The target is YCII-related domain-containing protein, and the sequence shown may be one domain of it: MATFLVGLRRSGPEWDPSRPMEEQSDWSAHASFMDELVDAGFVVLGGPLADEHRVVHVVEAQSEEAVRATYARDPWSESHLLVDTIHPWTIRLDGRRRA
The starting binder is a nanobody, numbered straight along its chain rather than by an antibody scheme: EVQLQASGGGLVQAGGSLRLSCAASGRTSSIKSTAWFRQAPGKEREFVTAIFKNTGITSYTDSVKGRFTISRDNAKNTVYLEMNSLKPEDTAVYYCATAVGDRRIKVKDEGDYDYWGQGTQVTVSS

The predicted pose of the binder on its target:
Amino acid sequence: MATFLVGLRRSGPEWDPSRPMEEQSDWSAHASFMDELVDAGFVVLGGPLADEHRVVHVVEAQSEEAVRATYARDPWSESHLLVDTIHPWTIRLDGRRRA
Amino acid sequence: EVQLQASGGGLVQAGGSLRLSCAASGRTSSIKSTAWFRQAPGKEREFVTAIFKNTGITSYTDSVKGRFTISRDNAKNTVYLEMNSLKPEDTAVYYCATAVGDRRIKVKDEGDYDYWGQGTQVTVSS
Repeated sequence: MATFLVGLRRSGPEWDPSRPMEEQSDWSAHASFMDELVDAGFVVLGGPLADEHRVVHVVEAQSEEAVRATYARDPWSESHLLVDTIHPWTIRLDGRRRA
Repeated sequence: EVQLQASGGGLVQAGGSLRLSCAASGRTSSIKSTAWFRQAPGKEREFVTAIFKNTGITSYTDSVKGRFTISRDNAKNTVYLEMNSLKPEDTAVYYCATAVGDRRIKVKDEGDYDYWGQGTQVTVSS
């Protein structure tokens, strides 16, 4: 098990830049998929950067191959959300784990 | 509303393999996640692995990664646990459990699982 810093972009042939995220096609299926990634402990943290186009996820998975295979199952895969980068990553500071 | 039958346990030498089955009946359409937990003598019950019905996403505890594989046969409403390279430390009663309904869960939290099967004993001799 390893930690990855995953960069994604909200773009692709089905992404409509004139509409908010929750009004994109297949939003409900995508949201359910992402909720399960969190429930499964795969996505630890995730959210968009200030530009609302780039997205960062902190992910725990066996390998980079497992990360790619998981995101390929997303209803938004390649149509609305593109995996841009996957970097093995070590958390050295974790201020959110304080009591 | 969901009944679970765990089977496939037994006695095996270290390095051996076993396949556990968890057959579900009843209102199986409500199942969100199926998990295996185990309890060794004198220890707390611990999470082993889980699979989500809708997405097929899997989760594993660190000590079994690379050795255990969870899978699902939707036609049979059955979840399997292939256990390879077994160690004496894997000796435990193995329980399958399901979380049901459209709700958020923490996959490794046994308190989030609504229905539990009877355990099946796995004994790994050294």
Every structure and every binding effect described here comes from computation, not from an experiment, so read each one as a prediction.

Phenylalanine 52 to tyrosine on the binder: predicted binding is far down versus the parent sequence, which at this point is the starting nanobody. Phe52 sits in CDR2, the second binding loop, and rests against Glu36, Asp39 and Ala40 on a helix of the target. The model cannot place Tyr52 reliably, so its new contacts cannot be read. Tyrosine keeps the aromatic ring but adds a polar hydroxyl, and that added polarity may be what this spot tolerates poorly. The parent sequence stays as it is.

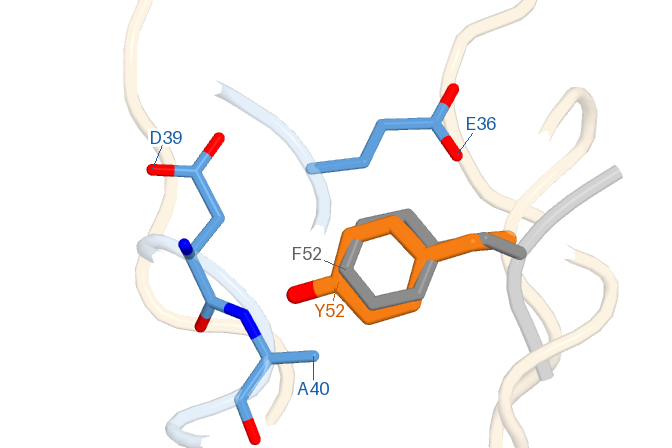
Phenylalanine 52 to tyrosine on the binder, with the old side chain in gray, the new one in orange and the target's Glu36, Asp39 and Ala40 in blue. Throughout, dashed lines are the polar contacts of just the one model drawn; the text follows the consensus of the predictions, so the two can differ.

In the threonine 55 to alanine mutant, the binder's predicted hold on the target is stronger. Thr55, also in CDR2, touches the target's Phe33 and Glu36, with a side-chain hydrogen bond to Glu36 and a backbone hydrogen bond to Arg73. Ala55 keeps the contact with Phe33 and gives up both of those bonds, but its backbone now bonds to Glu36, as does the backbone of the neighboring Asn54. A plausible reading is that these backbone bonds make up for the lost side-chain bond, so a small residue is enough here. This mutation is carried forward, and the mutant becomes the parent sequence.

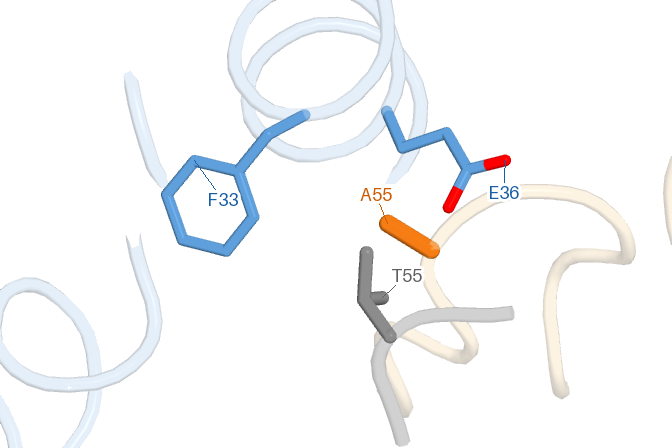
Threonine 55 to alanine on the binder, with the target's Phe33 and Glu36.

The outcome of asparagine 54 to glutamine together with serine 59 to aspartate is no real change in predicted binding to the target. Asn54 in CDR2 lies against the target's Glu36 and bonds to it through its backbone. Gln54 reaches further: its side chain bonds to Ser32 and Glu36, it also touches Phe33, and its backbone bonds to Glu36 and Arg73. Position 59 matters little to the contacts, since Ser59 only grazes the target's Ala40 and Asp59 has no lasting contact. Elsewhere, the binder's Arg104 loses its salt bridge with the target's Asp35, and Val107 loses its backbone bonding with Asp39. Gains and losses may simply cancel. The parent sequence is kept.

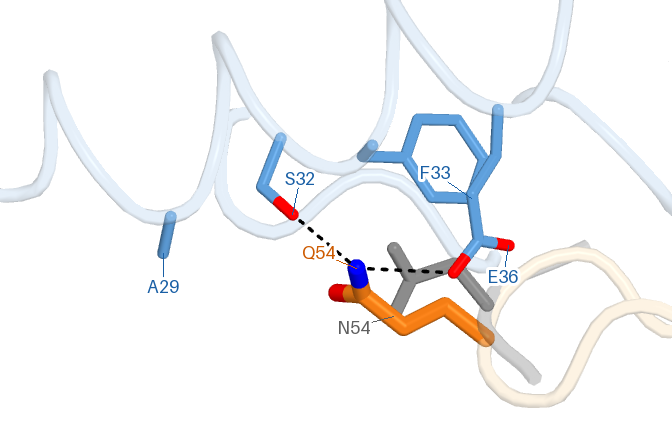
Asparagine 54 to glutamine on the binder, with the old binder laid onto the new pose and the target's Ala29, Ser32, Phe33 and Glu36 drawn.

Phenylalanine 52 to asparagine combined with isoleucine 57 to glutamine is worth a look, because it is predicted to impair binding to the target severely. In the parent sequence, Phe52 covers the target's Glu36, Asp39 and Ala40, while Ile57, further along CDR2, sits against Leu37. Neither replacement gets a trustworthy position in the model. Both mutations trade a nonpolar side chain for a polar one, which probably suits the nonpolar parts of this surface less well. Because the two are made together, the loss cannot be divided between them. The parent sequence is unchanged.

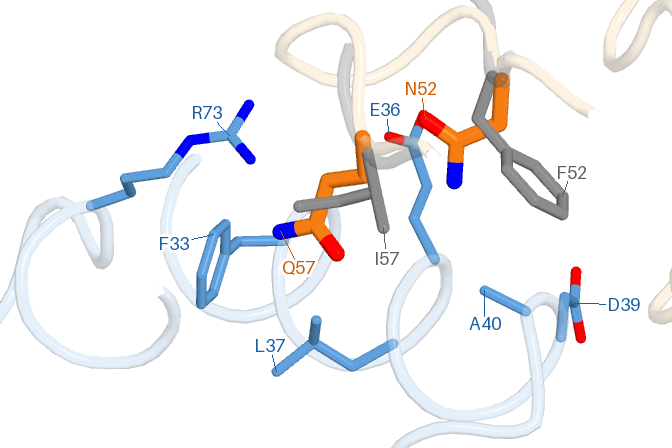
Phenylalanine 52 to asparagine and isoleucine 57 to glutamine on the binder, laid onto the earlier design's pose, with the target's Phe33, Glu36, Leu37, Asp39, Ala40 and Arg73.

After valine 107 to glycine, the binder is predicted to bind as before. Val107 is in CDR3, the third binding loop, where its backbone pairs with that of the target's Asp39 and its side chain touches Ala40. Gly107 has no side chain to offer and keeps no steady contact with the target. Two neighboring contacts fade as well: Lys65 with the target's Gln62, and Ile105 with Asp39. The contacts do not explain why losing all this costs so little, though it suggests the valine is not essential. The parent sequence stays.

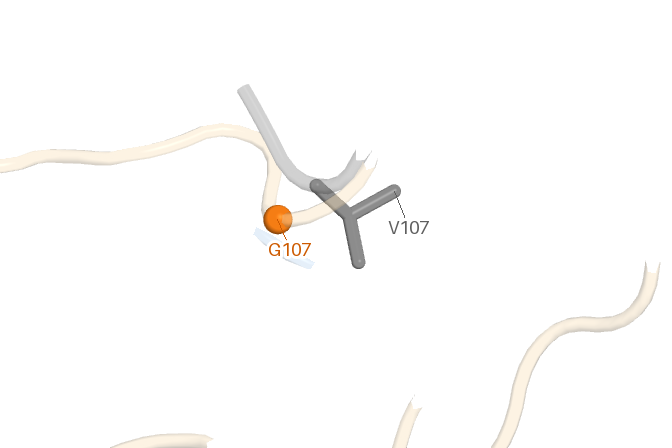
Valine 107 to glycine on the binder, with the old binder laid onto the new pose and no target residue close enough to be drawn.

Summary for phenylalanine 52 to tyrosine, now made in the parent sequence that carries Ala55: a large predicted setback. The starting contacts are the familiar ones, with Phe52 against the target's Glu36, Asp39 and Ala40, and again Tyr52 cannot be placed with confidence. The small residue at position 55 does not rescue the tyrosine. The same inference holds as before: the extra hydroxyl seems unwelcome where the plain ring is accepted. The parent sequence is not replaced.

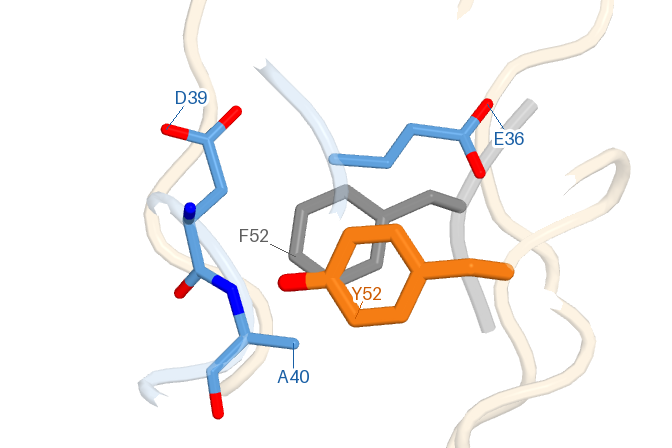
Phenylalanine 52 to tyrosine on the binder carrying Ala55, with the target's Glu36, Asp39 and Ala40.

Phenylalanine 52 to arginine, asparagine 54 to histidine and arginine 104 to leucine on the binder: predicted binding is far down versus the parent sequence. Arg104, in CDR3, forms salt bridges with the target's Asp35 and Asp39 and also lies against Val38. Leu104 has no charge, so it cannot form those salt bridges. Arg52 replaces a nonpolar ring with a charged chain, and His54 replaces a residue that rests on Glu36. None of the three new side chains has a reliable modelled position, and the triple mutant cannot show which mutation does the most harm. The parent sequence remains.

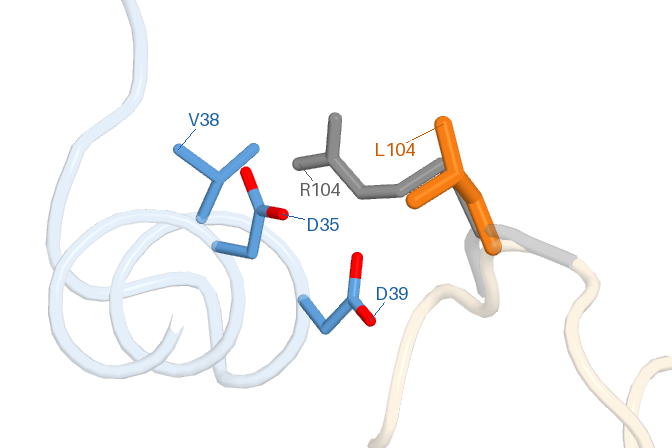
Arginine 104 to leucine on the binder, laid onto the earlier design's pose, with the target's Asp35, Val38 and Asp39.

In the phenylalanine 52 to isoleucine mutant, the binder's predicted hold on the target is much weaker. Isoleucine is nonpolar like phenylalanine, but it is smaller and has no aromatic ring. The model gives no dependable position for Ile52 against the target's Glu36, Asp39 and Ala40, where Phe52 rests. Being nonpolar is therefore not enough at this position; the breadth of the ring probably matters too. The parent sequence is kept.

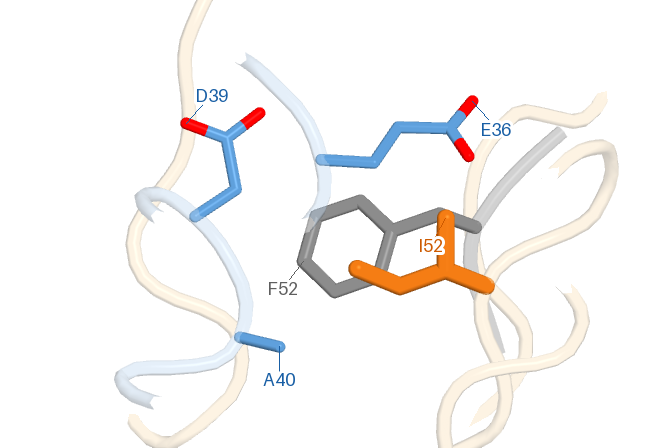
Phenylalanine 52 to isoleucine on the binder, with the target's Glu36, Asp39 and Ala40.

The outcome of lysine 53 to histidine together with isoleucine 105 to tyrosine is a large loss of predicted binding to the target. Lys53 in CDR2 makes only light contact with the target's Glu36. Ile105 in CDR3 does more, lying against Asp39 and bonding to it through its backbone. Neither His53 nor Tyr105 can be positioned confidently. The bulkier, more polar tyrosine may fit poorly beside Asp39, but this pair of mutations cannot prove it. The parent sequence does not change.

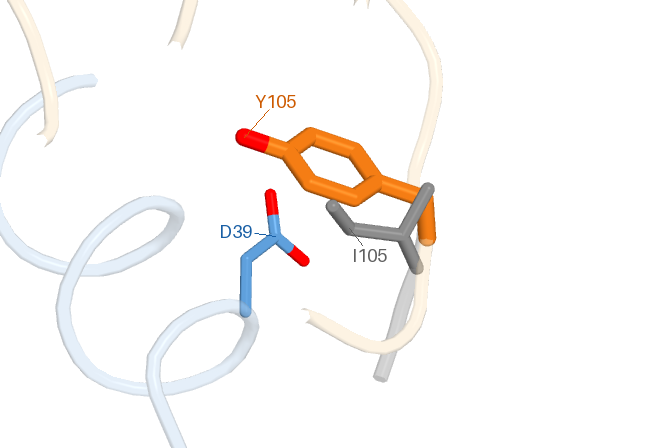
Isoleucine 105 to tyrosine on the binder, with the target's Asp39.

Isoleucine 105 to methionine is worth a look, because it isn't predicted to move binding to the target. Met105 keeps both of the contacts that Ile105 has: it lies against the target's Asp39, and its backbone bonds to the same residue. Both side chains are nonpolar and of similar size, so the swap is a mild one, and the even result fits the preserved contacts. With nothing gained, the parent sequence stays in place.

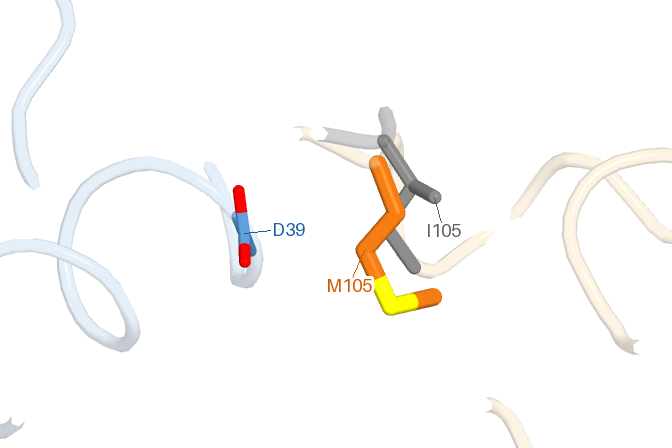
Isoleucine 105 to methionine on the binder, with the target's Asp39.

After isoleucine 57 to glutamate, the binder is predicted to bind far more loosely. Ile57 lies against the target's Leu37, a nonpolar partner for a nonpolar side chain. Glu57 brings a negative charge to that spot, and the model finds no dependable place for it. The likely reason is that a charged group is a poor match for Leu37. Here the mutation is made alone, so the predicted loss belongs to position 57. The parent sequence is retained.

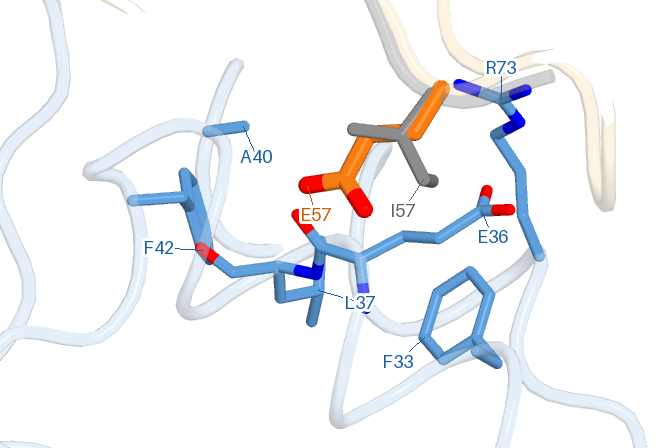
Isoleucine 57 to glutamate on the binder, laid onto the earlier design's pose, with the target's Phe33, Glu36, Leu37, Ala40, Phe42 and Arg73.

Summary for isoleucine 105 to tyrosine with valine 107 to histidine: a large predicted setback. In the parent sequence both residues engage the target's Asp39, Ile105 by contact and a backbone bond, Val107 by backbone pairing, and Val107 also touches Ala40. The new side chains are larger and more polar, and neither has a trustworthy position. Tyr105 has now appeared in two poor mutants, which casts suspicion on it, but it has a different companion each time and is never tested alone. The parent sequence stands.

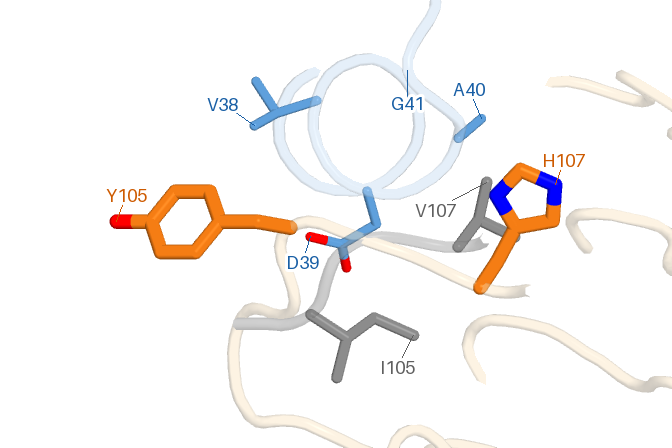
Isoleucine 105 to tyrosine and valine 107 to histidine on the binder, with the target's Val38, Asp39, Ala40 and Gly41.

Phenylalanine 52 to histidine on the binder: predicted binding is far down versus the parent sequence. Histidine has an aromatic ring, but a smaller and more polar one than phenylalanine. His52 has no reliable modelled position beside the target's Glu36, Asp39 and Ala40. Together with the tyrosine result, this suggests that a ring alone does not satisfy the site, and that the ring should also be nonpolar. The parent sequence is left alone.

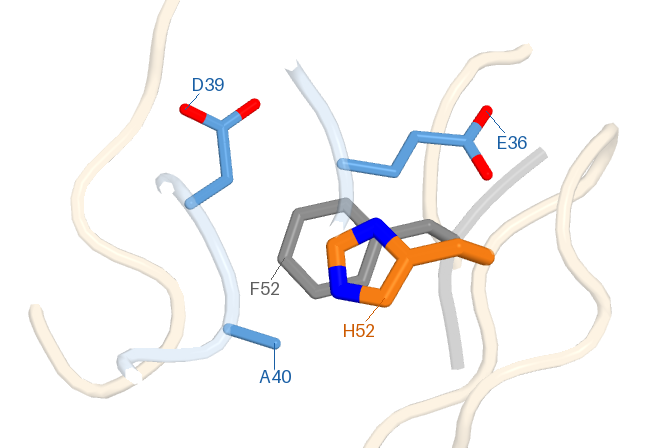
Phenylalanine 52 to histidine on the binder, with the target's Glu36, Asp39 and Ala40.

In the mutant with phenylalanine 52 to aspartate and asparagine 54 to serine, the binder's predicted hold on the target is much weaker. Phe52 sits beside two acidic target residues, Glu36 and Asp39, so Asp52 would place a negative charge near two others, and repulsion is a likely contributor. Ser54 is shorter than the asparagine that rests on Glu36. Neither new residue is placed confidently, and the share owed to each is unknown. The parent sequence is kept.

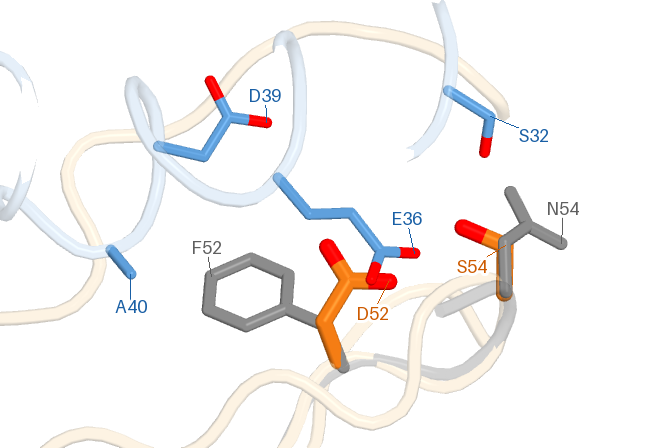
Phenylalanine 52 to aspartate and asparagine 54 to serine on the binder, laid onto the earlier design's pose, with the target's Ser32, Glu36, Asp39 and Ala40.

The outcome of asparagine 54 to leucine together with isoleucine 57 to tyrosine is a gain in predicted binding to the target. Leu54 keeps the backbone bond to the target's Glu36 and touches Ser32 as well as Glu36. Tyr57 spreads much further than Ile57 did: besides Leu37, it now reaches Ala40, Phe42 and Thr70. The broad aromatic side chain probably helps by covering more of this largely nonpolar patch, but the two mutations are not separated, so neither can claim the gain. Both are carried forward in a new parent sequence.

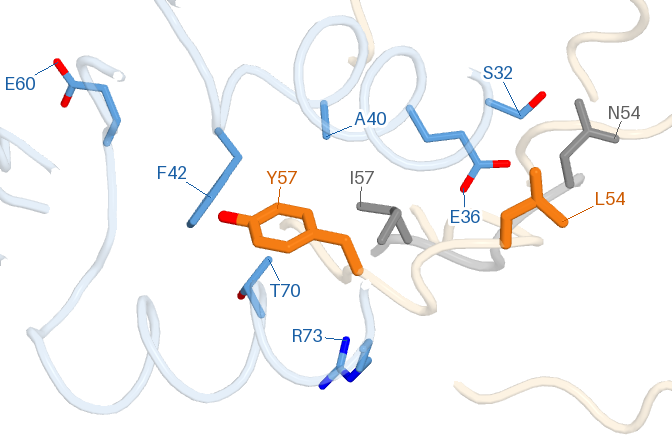
Asparagine 54 to leucine and isoleucine 57 to tyrosine on the binder, with the target's Ser32, Glu36, Ala40, Phe42, Glu60, Thr70 and Arg73.

Threonine 34 to methionine is worth a look, because it isn't predicted to move binding to the target. Position 34 is in CDR1, the first binding loop, but neither Thr34 nor Met34 has a steady contact with the target. A larger, less polar side chain makes little difference if it does not reach the partner, which is probably why nothing changes. The parent sequence stays the same.

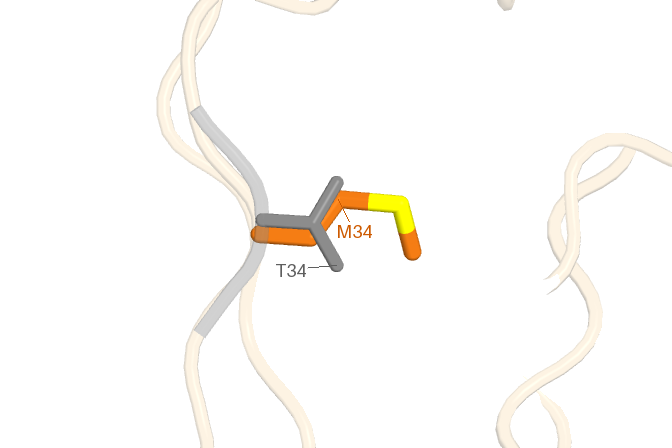
Threonine 34 to methionine on the binder, with no target residue close enough to be drawn.

After glycine 56 to methionine, arginine 104 to leucine and valine 107 to histidine, the binder is predicted to have a looser grip on the target. Gly56 in CDR2 loses its backbone bond to the target's Arg73, with Met56 only brushing that residue. Leu104 touches Asp35 and Val38, but the salt bridge to Asp39 is gone. His107 partly compensates, its side chain bonding to the backbone of Asp39. The binder's Tyr57 also lets go of Leu37 and Thr70. Losing the charge pairing at position 104 is a likely contributor, though three mutations made together leave the blame shared. The parent sequence is not replaced.

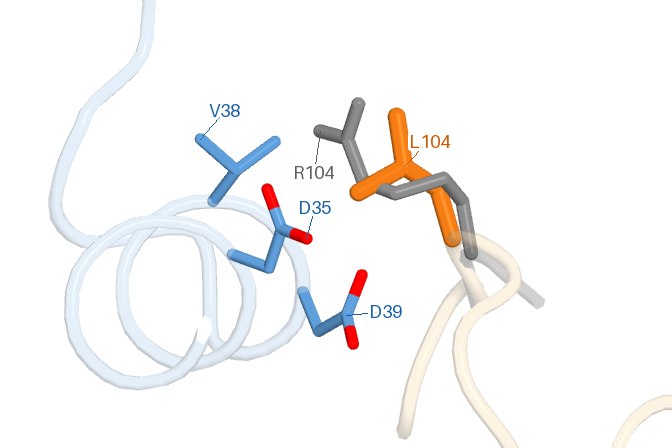
Arginine 104 to leucine on the binder, with the target's Asp35, Val38 and Asp39.

Summary for glycine 56 to asparagine with arginine 104 to tyrosine: a large predicted setback. As with methionine, Asn56 loses the backbone bond to the target's Arg73 and merely skims it. Tyr104 forms a hydrogen bond to Asp35 and touches Val38, yet it lacks the salt bridge that Arg104 makes with Asp39. An uncharged side chain is probably a weak substitute beside these acidic residues, but position 56 changes at the same time. The parent sequence remains.

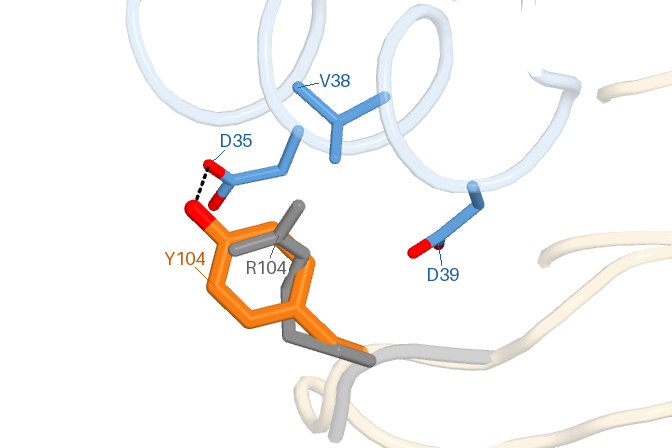
Arginine 104 to tyrosine on the binder, with the target's Asp35, Val38 and Asp39.

Lysine 53 to asparagine, valine 100 to aspartate and aspartate 102 to serine on the binder: predicted binding is up versus the parent sequence. The contacts offer little explanation. Asn53 skims the target's Glu36 just as Lys53 did, and positions 100 and 102 in CDR3 have no steady contact before or after. The one visible gain is elsewhere, where the binder's Lys32 in CDR1 now also rests against Glu36. No single mutation can be credited. All three are carried forward.

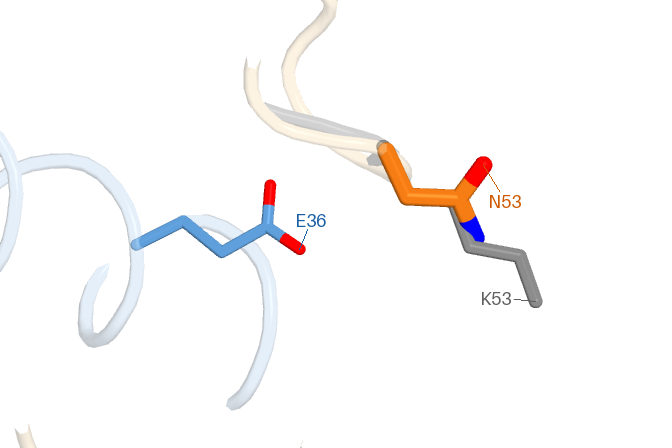
Lysine 53 to asparagine on the binder, with the target's Glu36.

This last mutant is the overall best, predicted to bind far better than the starting nanobody, with moderate confidence in its modelled interface: EVQLQASGGGLVQAGGSLRLSCAASGRTSSIKSTAWFRQAPGKEREFVTAIFNLAGYTSYTDSVKGRFTISRDNAKNTVYLEMNSLKPEDTAVYYCATADGSRRIKVKDEGDYDYWGQGTQVTVSS

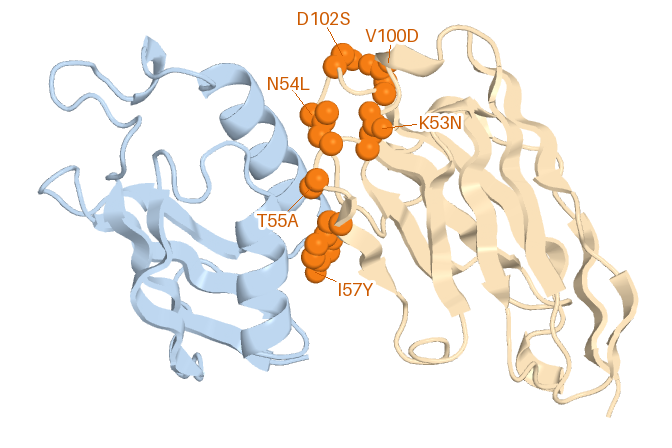
The whole final complex, with the target in pale blue, the binder in pale orange, and the side chains that differ from the start shown as orange spheres.

What does this target want from a binder? The predictions favor a surface that answers two features at once: the acidic residues Asp35, Glu36 and Asp39, and the nonpolar ground around Leu37, Ala40 and Phe42. At binder position 52, they favor phenylalanine and nothing else tried; polar, charged and smaller nonpolar replacements all come with large predicted losses, some of them alongside other mutations. Position 57 calls for a nonpolar or broad aromatic side chain. Glutamate fails there on its own, while tyrosine appears in a better mutant, though leucine 54 arrives with it. Position 54 accepts leucine in that same pair, and position 55 does well with small alanine.

In CDR3, arginine at 104 looks worth keeping for its charge pairing with the acidic residues, although every mutant that lacks it carries other mutations too. Position 105 takes isoleucine or methionine about equally well, and tyrosine is best treated with caution. Position 107 tolerates even glycine. Glycine 56 is probably best left alone, since both replacements lose the bond to Arg73, again in mixed company. Lysine 32 pairs with Asp39 in the final model, but it is never varied, so its importance is untested. Above all, the predictions advise against placing negative charge at positions 52 or 57, and against expecting much from position 34, which does not reach the target.